# Substitutions in a nanobody against a Pedobacter HMA domain-containing protein

A tryptophan set in a loop was the landmark of this site on an HMA domain-containing protein from Pedobacter. The site also took in a strand and a helix. All structures and binding outcomes described here were computed, not measured.

Target sequence: MNFIIKYQGIEEPNLEKVCSILDNHHVQILDNSLWPETALVNMEESTLGSLQQALNEWNIYPEEEYHVPSPRKKIRKSH

Starting nanobody: QVQLQESGGGLVQPGGSLRLSCAASGTPLSILLVGWYRQAPGKERELVASINSTGNTYYAESVEGRFTISRDNVKNTLYLQMNSLKPEDTAMYYCRDWTSGSWGQGTQVTVSS

This is the structural model for those sequences.
Amino acid sequence: MNFIIKYQGIEEPNLEKVCSILDNHHVQILDNSLWPETALVNMEESTLGSLQQALNEWNIYPEEEYHVPSPRKKIRKSH
Amino acid sequence: QVQLQESGGGLVQPGGSLRLSCAASGTPLSILLVGWYRQAPGKERELVASINSTGNTYYAESVEGRFTISRDNVKNTLYLQMNSLKPEDTAMYYCRDWTSGSWGQGTQVTVSS
Repeated sequence: MNFIIKYQGIEEPNLEKVCSILDNHHVQILDNSLWPETALVNMEESTLGSLQQALNEWNIYPEEEYHVPSPRKKIRKSH
Repeated sequence: QVQLQESGGGLVQPGGSLRLSCAASGTPLSILLVGWYRQAPGKERELVASINSTGNTYYAESVEGRFTISRDNVKNTLYLQMNSLKPEDTAMYYCRDWTSGSWGQGTQVTVSS
């Protein structure tokens, strides 16, 4: 299943730790053009809870929210 | 499917230089997030450097200013230029592609007098 991961921390991300966490959770990066600020990733949906806990300075959300054109529409989703 | 093959390791004196190569096949390196890990005996594997599809680079603090990651999209090869080598750089060096999750087999770098 595809997700967006987006860094929300104040300081630069610790990429050594971030990459180790992604590897340990079997996360694959599909679109890396804005790495390390954001990426499109693939992982098992069952992994989401533990990944979000480990990457507590990152927002992780389903790709369908990413596909909404934010600059042309300011859409508020209820979730 | 991405296949990765490292080369260029060896024995070198402190202060010396080596250039590691990682030949990729199956996918153009130009679209991948790729990089180098290293693992010394008895230590955890650590991220050394990475480069994304737009040329954004990362270096571990311990290698910043001494190591340079680059790629040749014609040869489909990732490089790690290692200058001013120290004994603590001694490790097995691995090429990694985060897009496919592929690893290379590793190449040994030994820095010793």

Residues are numbered sequentially along each chain, not by an antibody scheme. At the start, the binder's CDR1 and CDR2 met the target loop running from Asn32 to that tryptophan, Trp35. Binder Tyr37, Leu47, Tyr58, Arg96 and Trp98 met the helix. Each step modified the running best, initially this nanobody.

## Step 1: L33F, T54S, T99I, G101S

Binder Leu33 rested against target Asn32 and Trp35, while Thr54 touched target Ser33 and hydrogen-bonded to its backbone. In CDR3, Thr99 grazed target Gln28, Ile29 and Asn32, and Gly101 made no lasting contact. With these four substitutions, the predicted interaction was strongly disfavoured.

The variant could not be placed reliably on the target, and no single substitution could be blamed. The starting design was kept.

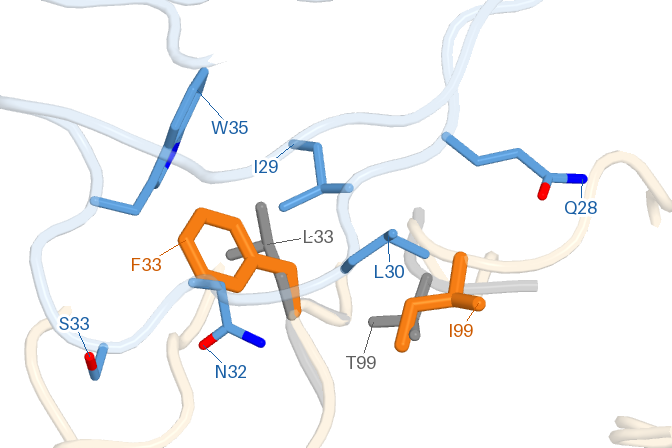
L33F and T99I overlaid on the earlier pose, with old side chains gray, new ones orange and target residues, including Gln28 and Trp35, blue. Dashes in these pictures mark polar contacts in a single prediction; the description keeps to bonds found in a majority of the models.

## Step 2: I31K, T54S, T99N, G101L

Binder Thr54, Thr99 and Gly101 were changed again, along with Ile31 in CDR1, whose backbone hydrogen-bonded to target Asn32. The set greatly improved predicted affinity, and all four substitutions were carried forward.

Binder Asn99 bonded through its backbone to target Gln28 and also bonded to the backbone of target Ile29. Binder Leu101 lay against target His26 and Gln28, and binder Trp98 gained a hydrogen bond to target Asp23. The binder's Lys31 and Ser54 preserved the existing hydrogen bonds. A polar partner for the strand and a larger packing surface plausibly explained the gain, although neither was tested alone.

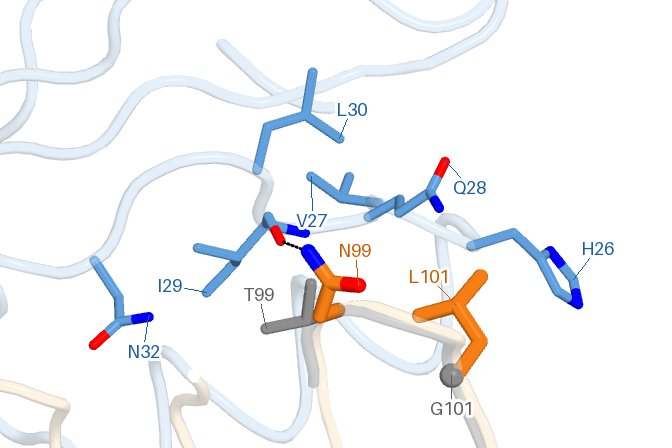
T99N and G101L beside target His26, Gln28 and Ile29.

## Step 3: L32H

The binder was altered by L32H in CDR1, where leucine had only brushed target Asn32. Its modelled grip was thereby tightened, and the variant became the running best.

Histidine made similarly marginal contact, so the contacts did not explain the improvement.

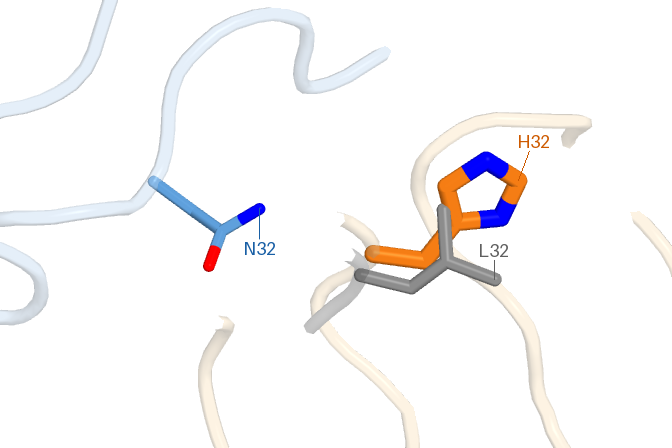
L32H near target Asn32.

## Step 4: N52E

Asn52 in CDR2 hydrogen-bonded to the backbone of target Asn32, Ser33 and Trp35. The N52E variant was predicted to bind far less tightly than the running best.

Glutamate merely leaned on target Trp35, and binder Ser54 lost its bond to target Ser33. New packing between binder Trp98 and target Asp23 did not compensate. Glutamate is longer than asparagine and, when charged, cannot donate side-chain hydrogen bonds, which probably made it a poor match for this backbone.

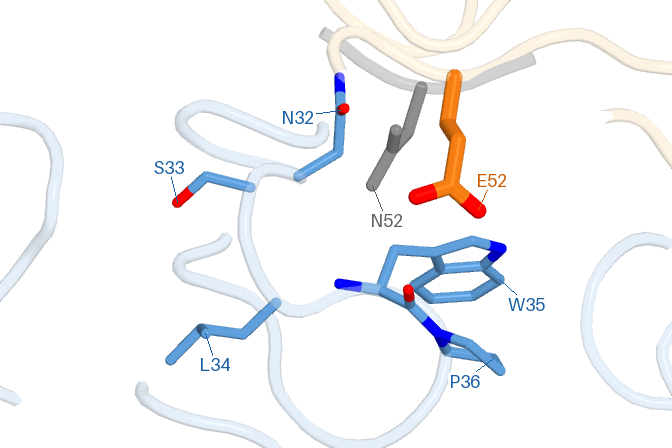
N52E beside the target loop from Asn32 to Pro36.

## Step 5: S53L

Ser53 in CDR2 hydrogen-bonded to target Asn32 through both backbone and side chain. Under S53L, the computed interaction was heavily disfavoured.

Leucine pressed against target Asn32 and Ser33, but both bonds vanished, as did the one from binder Ser54 to target Ser33. Nonpolar bulk was apparently a poor exchange for hydrogen bonds at this loop.

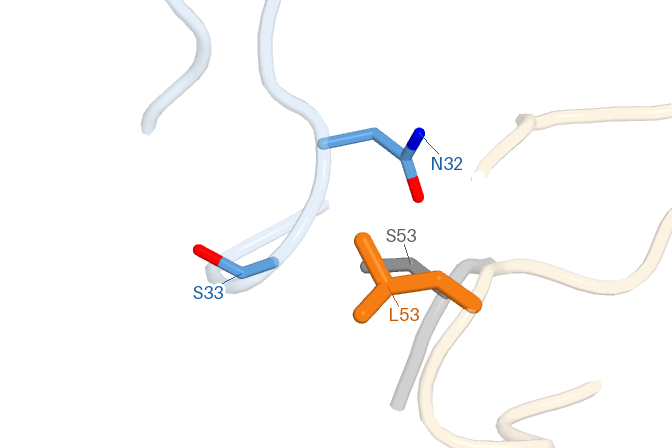
S53L next to target Asn32 and Ser33.

## Step 6: K31A, R96T, N99Y, L101T

Arg96 in CDR3 formed a salt bridge with target Asp23. The backbones of binder Lys31 and Asn99 bonded to target Asn32 and Gln28 respectively, and binder Leu101 touched target His26 and Gln28. Replacing all four sharply weakened predicted affinity.

No dependable complex emerged. Threonine cannot form a salt bridge, which offered one possible cause among several.

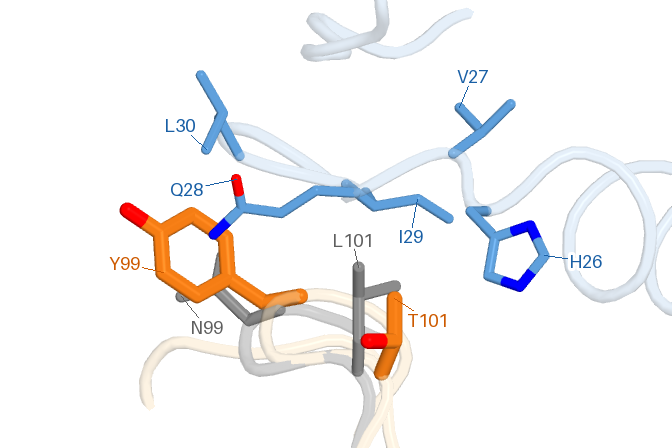
L101T and N99Y overlaid on the earlier pose, near target His26 to Leu30.

## Step 7: L33Q

This substitution replaced the CDR1 leucine that lay against target Asn32 and Trp35. The binder's predicted grip was greatly loosened.

Its position on the target became uncertain. Glutamine is fairly close to leucine in size, but its polar amide may have been a poor partner for the tryptophan ring.

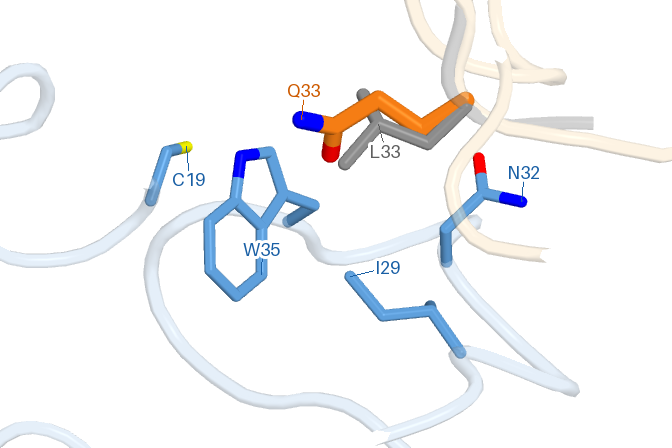
L33Q overlaid on the earlier pose, among target Cys19, Ile29, Asn32 and Trp35.

## Step 8: H32G, N52D, R96W, L101I

Binder His32 skimmed target Asn32, while binder Asn52 held the loop backbone. In CDR3, Arg96 paired with target Asp23 and Leu101 met target His26 and Gln28. The variant was computed to bind much less tightly than the running best.

Its contacts could not be assigned. Losing the asparagine's hydrogen-bond donor or the arginine's charge could have contributed.

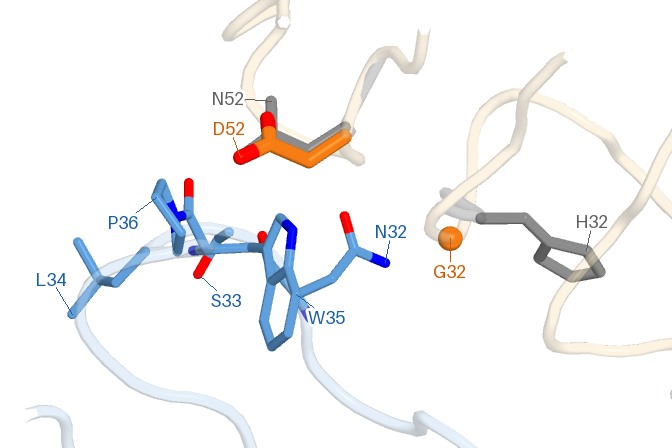
N52D and H32G overlaid on the earlier pose, near target Asn32, Ser33 and Trp35.

## Step 9: K31R, L33R, Y58F, R96Y

Binder Lys31 and Leu33 contacted the target loop, Tyr58 in CDR2 leaned on target Leu15, and binder Arg96 supplied the salt bridge. With all four substituted, the modelled interaction was strongly disfavoured.

No trustworthy arrangement was found. The set put a charge beside target Trp35 and removed one beside target Asp23, and either might have been costly.

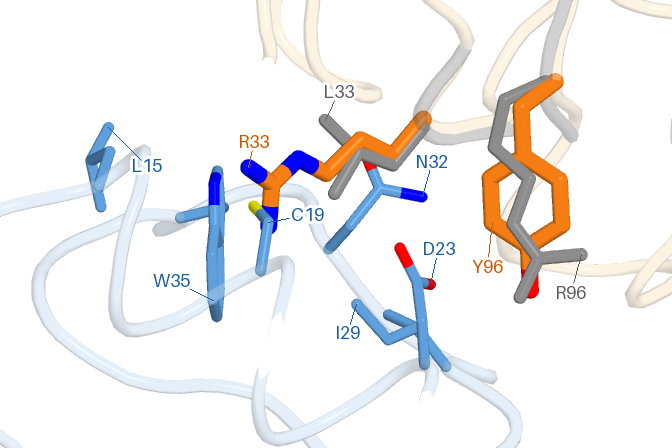
L33R and R96Y overlaid on the earlier pose, with target Asp23, Asn32 and Trp35.

## Step 10: L33I

Binder Leu33, in contact with target Asn32 and Trp35, was exchanged for its isomer. L33I greatly weakened predicted affinity.

The binding geometry was left in doubt. Isoleucine is also hydrophobic but branches closer to the backbone. Together with L33Q, this suggested that the position needed leucine's shape as well as its nonpolar character.

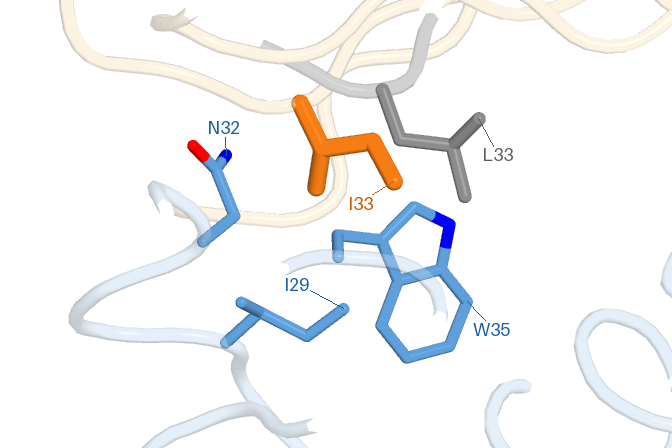
L33I near target Ile29, Asn32 and Trp35.

## Step 11: N52D, S53H, Y58L, L101Q

The binder was altered at Asn52 and Ser53, both bonded to the target loop, and at Tyr58 and Leu101, which touched the helix and strand respectively. Its computed grip was thereby loosened considerably.

There was no reliable complex to inspect. Disrupted CDR2 hydrogen bonds would fit steps 4 and 5, although the four effects could not be separated.

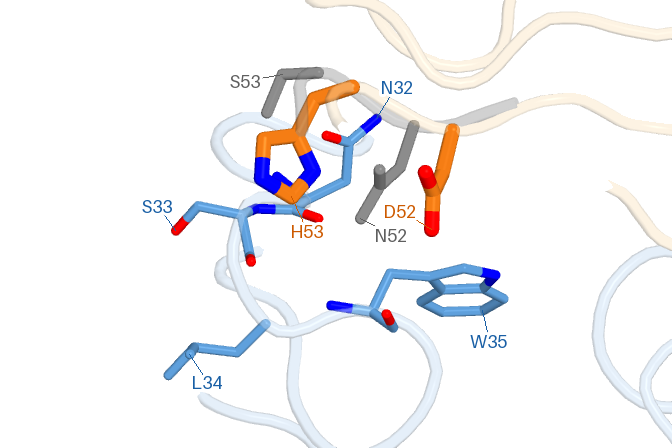
S53H and N52D beside target Asn32 to Trp35.

## Step 12: L101I

Leu101 in CDR3 lay against target His26 and Gln28. The L101I variant was predicted to bind about as tightly as the running best, so leucine stayed.

Isoleucine kept the contact with target Gln28 but not His26, suggesting that the latter added little. The same exchange that was costly at binder position 33 was tolerated here.

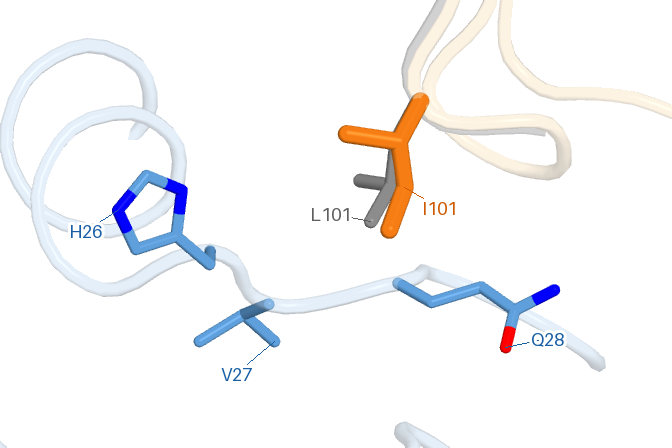
L101I beside target His26, Val27 and Gln28.

## Step 13: L33Y, N52D, Y58R, R96Q

Binder Leu33 and Asn52 engaged the loop around target Trp35, while binder Tyr58 and Arg96 met target Leu15 and Asp23 respectively. Under these substitutions, the predicted interaction was heavily disfavoured.

The variant had no well-defined placement, perhaps because its loop and helix contacts were disturbed together.

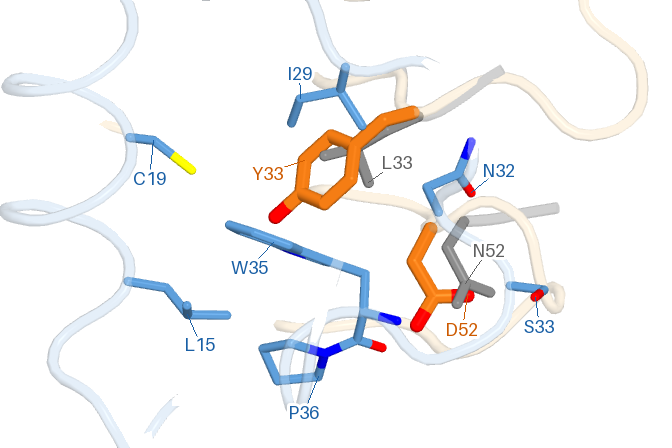
L33Y and N52D overlaid on the earlier pose, near target Asn32, Ser33 and Trp35.

## Step 14: L33I, Y58I, N99T, L101P

Binder Leu33 touched target Asn32 and Trp35, binder Tyr58 touched target Leu15, and CDR3's Asn99 and Leu101 both met target Gln28. The set sharply lowered expected affinity.

The complex was too uncertain to interpret. L33I had been damaging alone and may have sufficed, though proline could also have distorted CDR3.

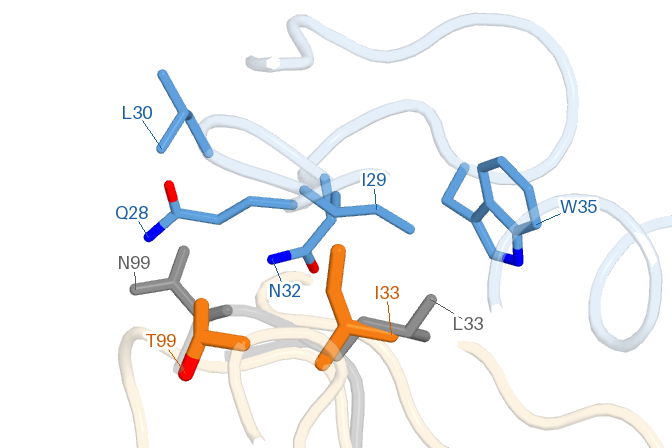
L33I and N99T overlaid on the earlier pose, with target Gln28, Ile29, Asn32 and Trp35.

## Step 15: V34T

This substitution changed Val34 in CDR1, which had no persistent contact with the target. The binder's modelled grip was greatly loosened.

No clear binding mode remained, and contacts offered no explanation. This position usually points into a nanobody's core, so a hydroxyl there may have unsettled the neighbouring binder Leu33.

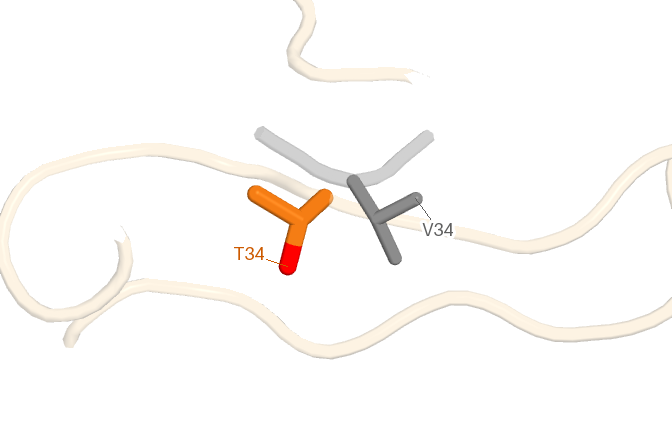
V34T, with no target residue close enough to be drawn.

## Step 16: S53P

Proline replaced binder Ser53, which made backbone and side-chain hydrogen bonds to target Asn32. The variant was expected to bind far less tightly than the running best.

It could not be positioned with confidence. Proline, like leucine in step 5, lacks a hydroxyl, which may explain both results. It also has no backbone NH and restricts the loop's shape.

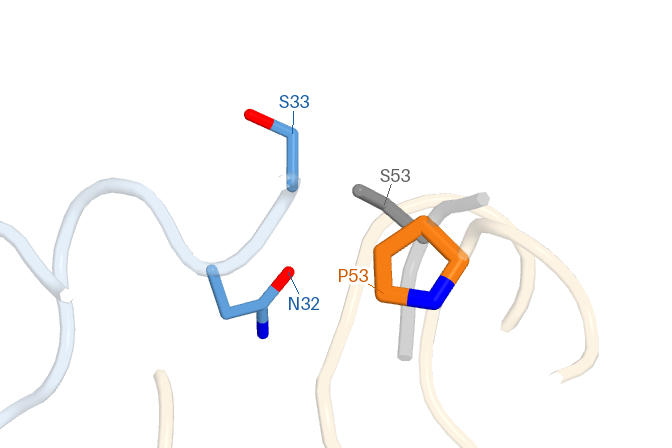
S53P next to target Asn32 and Ser33.

## Step 17: N56Y, Y58W, R96Y, L101I

In CDR2, Asn56 grazed target Trp35 and Pro36, and Tyr58 rested on target Leu15. In CDR3, Arg96 paired with target Asp23, and Leu101 met target His26 and Gln28. With these substitutions, the computed interaction was strongly disfavoured.

Binder Tyr56 reached target Pro36 and Ile75, binder Trp58 covered target Leu15 and Glu16, and binder Asn52 gained packing against target Trp35. Binder Ile101 retained only target Gln28. Binder Tyr96 touched and hydrogen-bonded to target Asp23, but the salt bridge was gone. That loss may have outweighed the added packing, although it was not isolated.

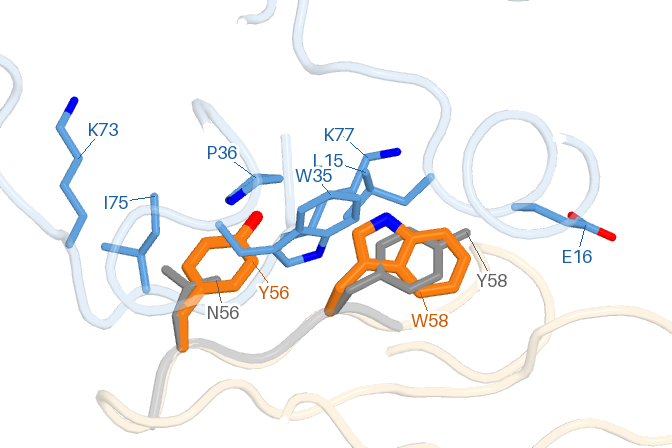
N56Y and Y58W near target Leu15, Glu16, Pro36 and Ile75, with the old binder overlaid on the new pose.

## The final design and what the target wants

The best design came from step 3. It carried I31K, L32H, T54S, T99N and G101L, and was predicted to bind far better than the start, with a confidently modelled interface.

Final sequence: QVQLQESGGGLVQPGGSLRLSCAASGTPLSKHLVGWYRQAPGKERELVASINSSGNTYYAESVEGRFTISRDNVKNTLYLQMNSLKPEDTAMYYCRDWNSLSWGQGTQVTVSS

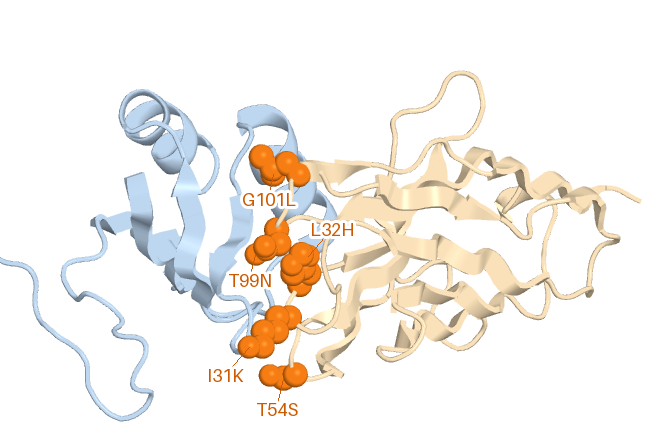
The whole final complex, with the target pale blue, the binder pale orange and side chains that differ from the start as orange spheres.

At the target's Asn32 to Trp35 loop, the predictions favoured leucine at binder position 33 and small hydrogen-bonding side chains at 52 and 53, namely asparagine and serine. They also preferred histidine to leucine at binder position 32 and valine to threonine at 34, despite little direct contact.

Along the target strand, they favoured a set of substitutions that included polar Asn99 and a hydrophobic residue at 101, where leucine and isoleucine served about equally. On the helix, the best design kept binder Leu47, Tyr58 and Trp98 for packing, and met target Asp23 with binder Tyr37, Trp98 and positively charged Arg96. Every variant lacking that arginine fared far worse, though each also carried other changes.

The predictions argued against reshaping binder Leu33, adding polarity at 33 or 34, or giving up CDR2's hydrogen bonds for negative charge, bulk or proline.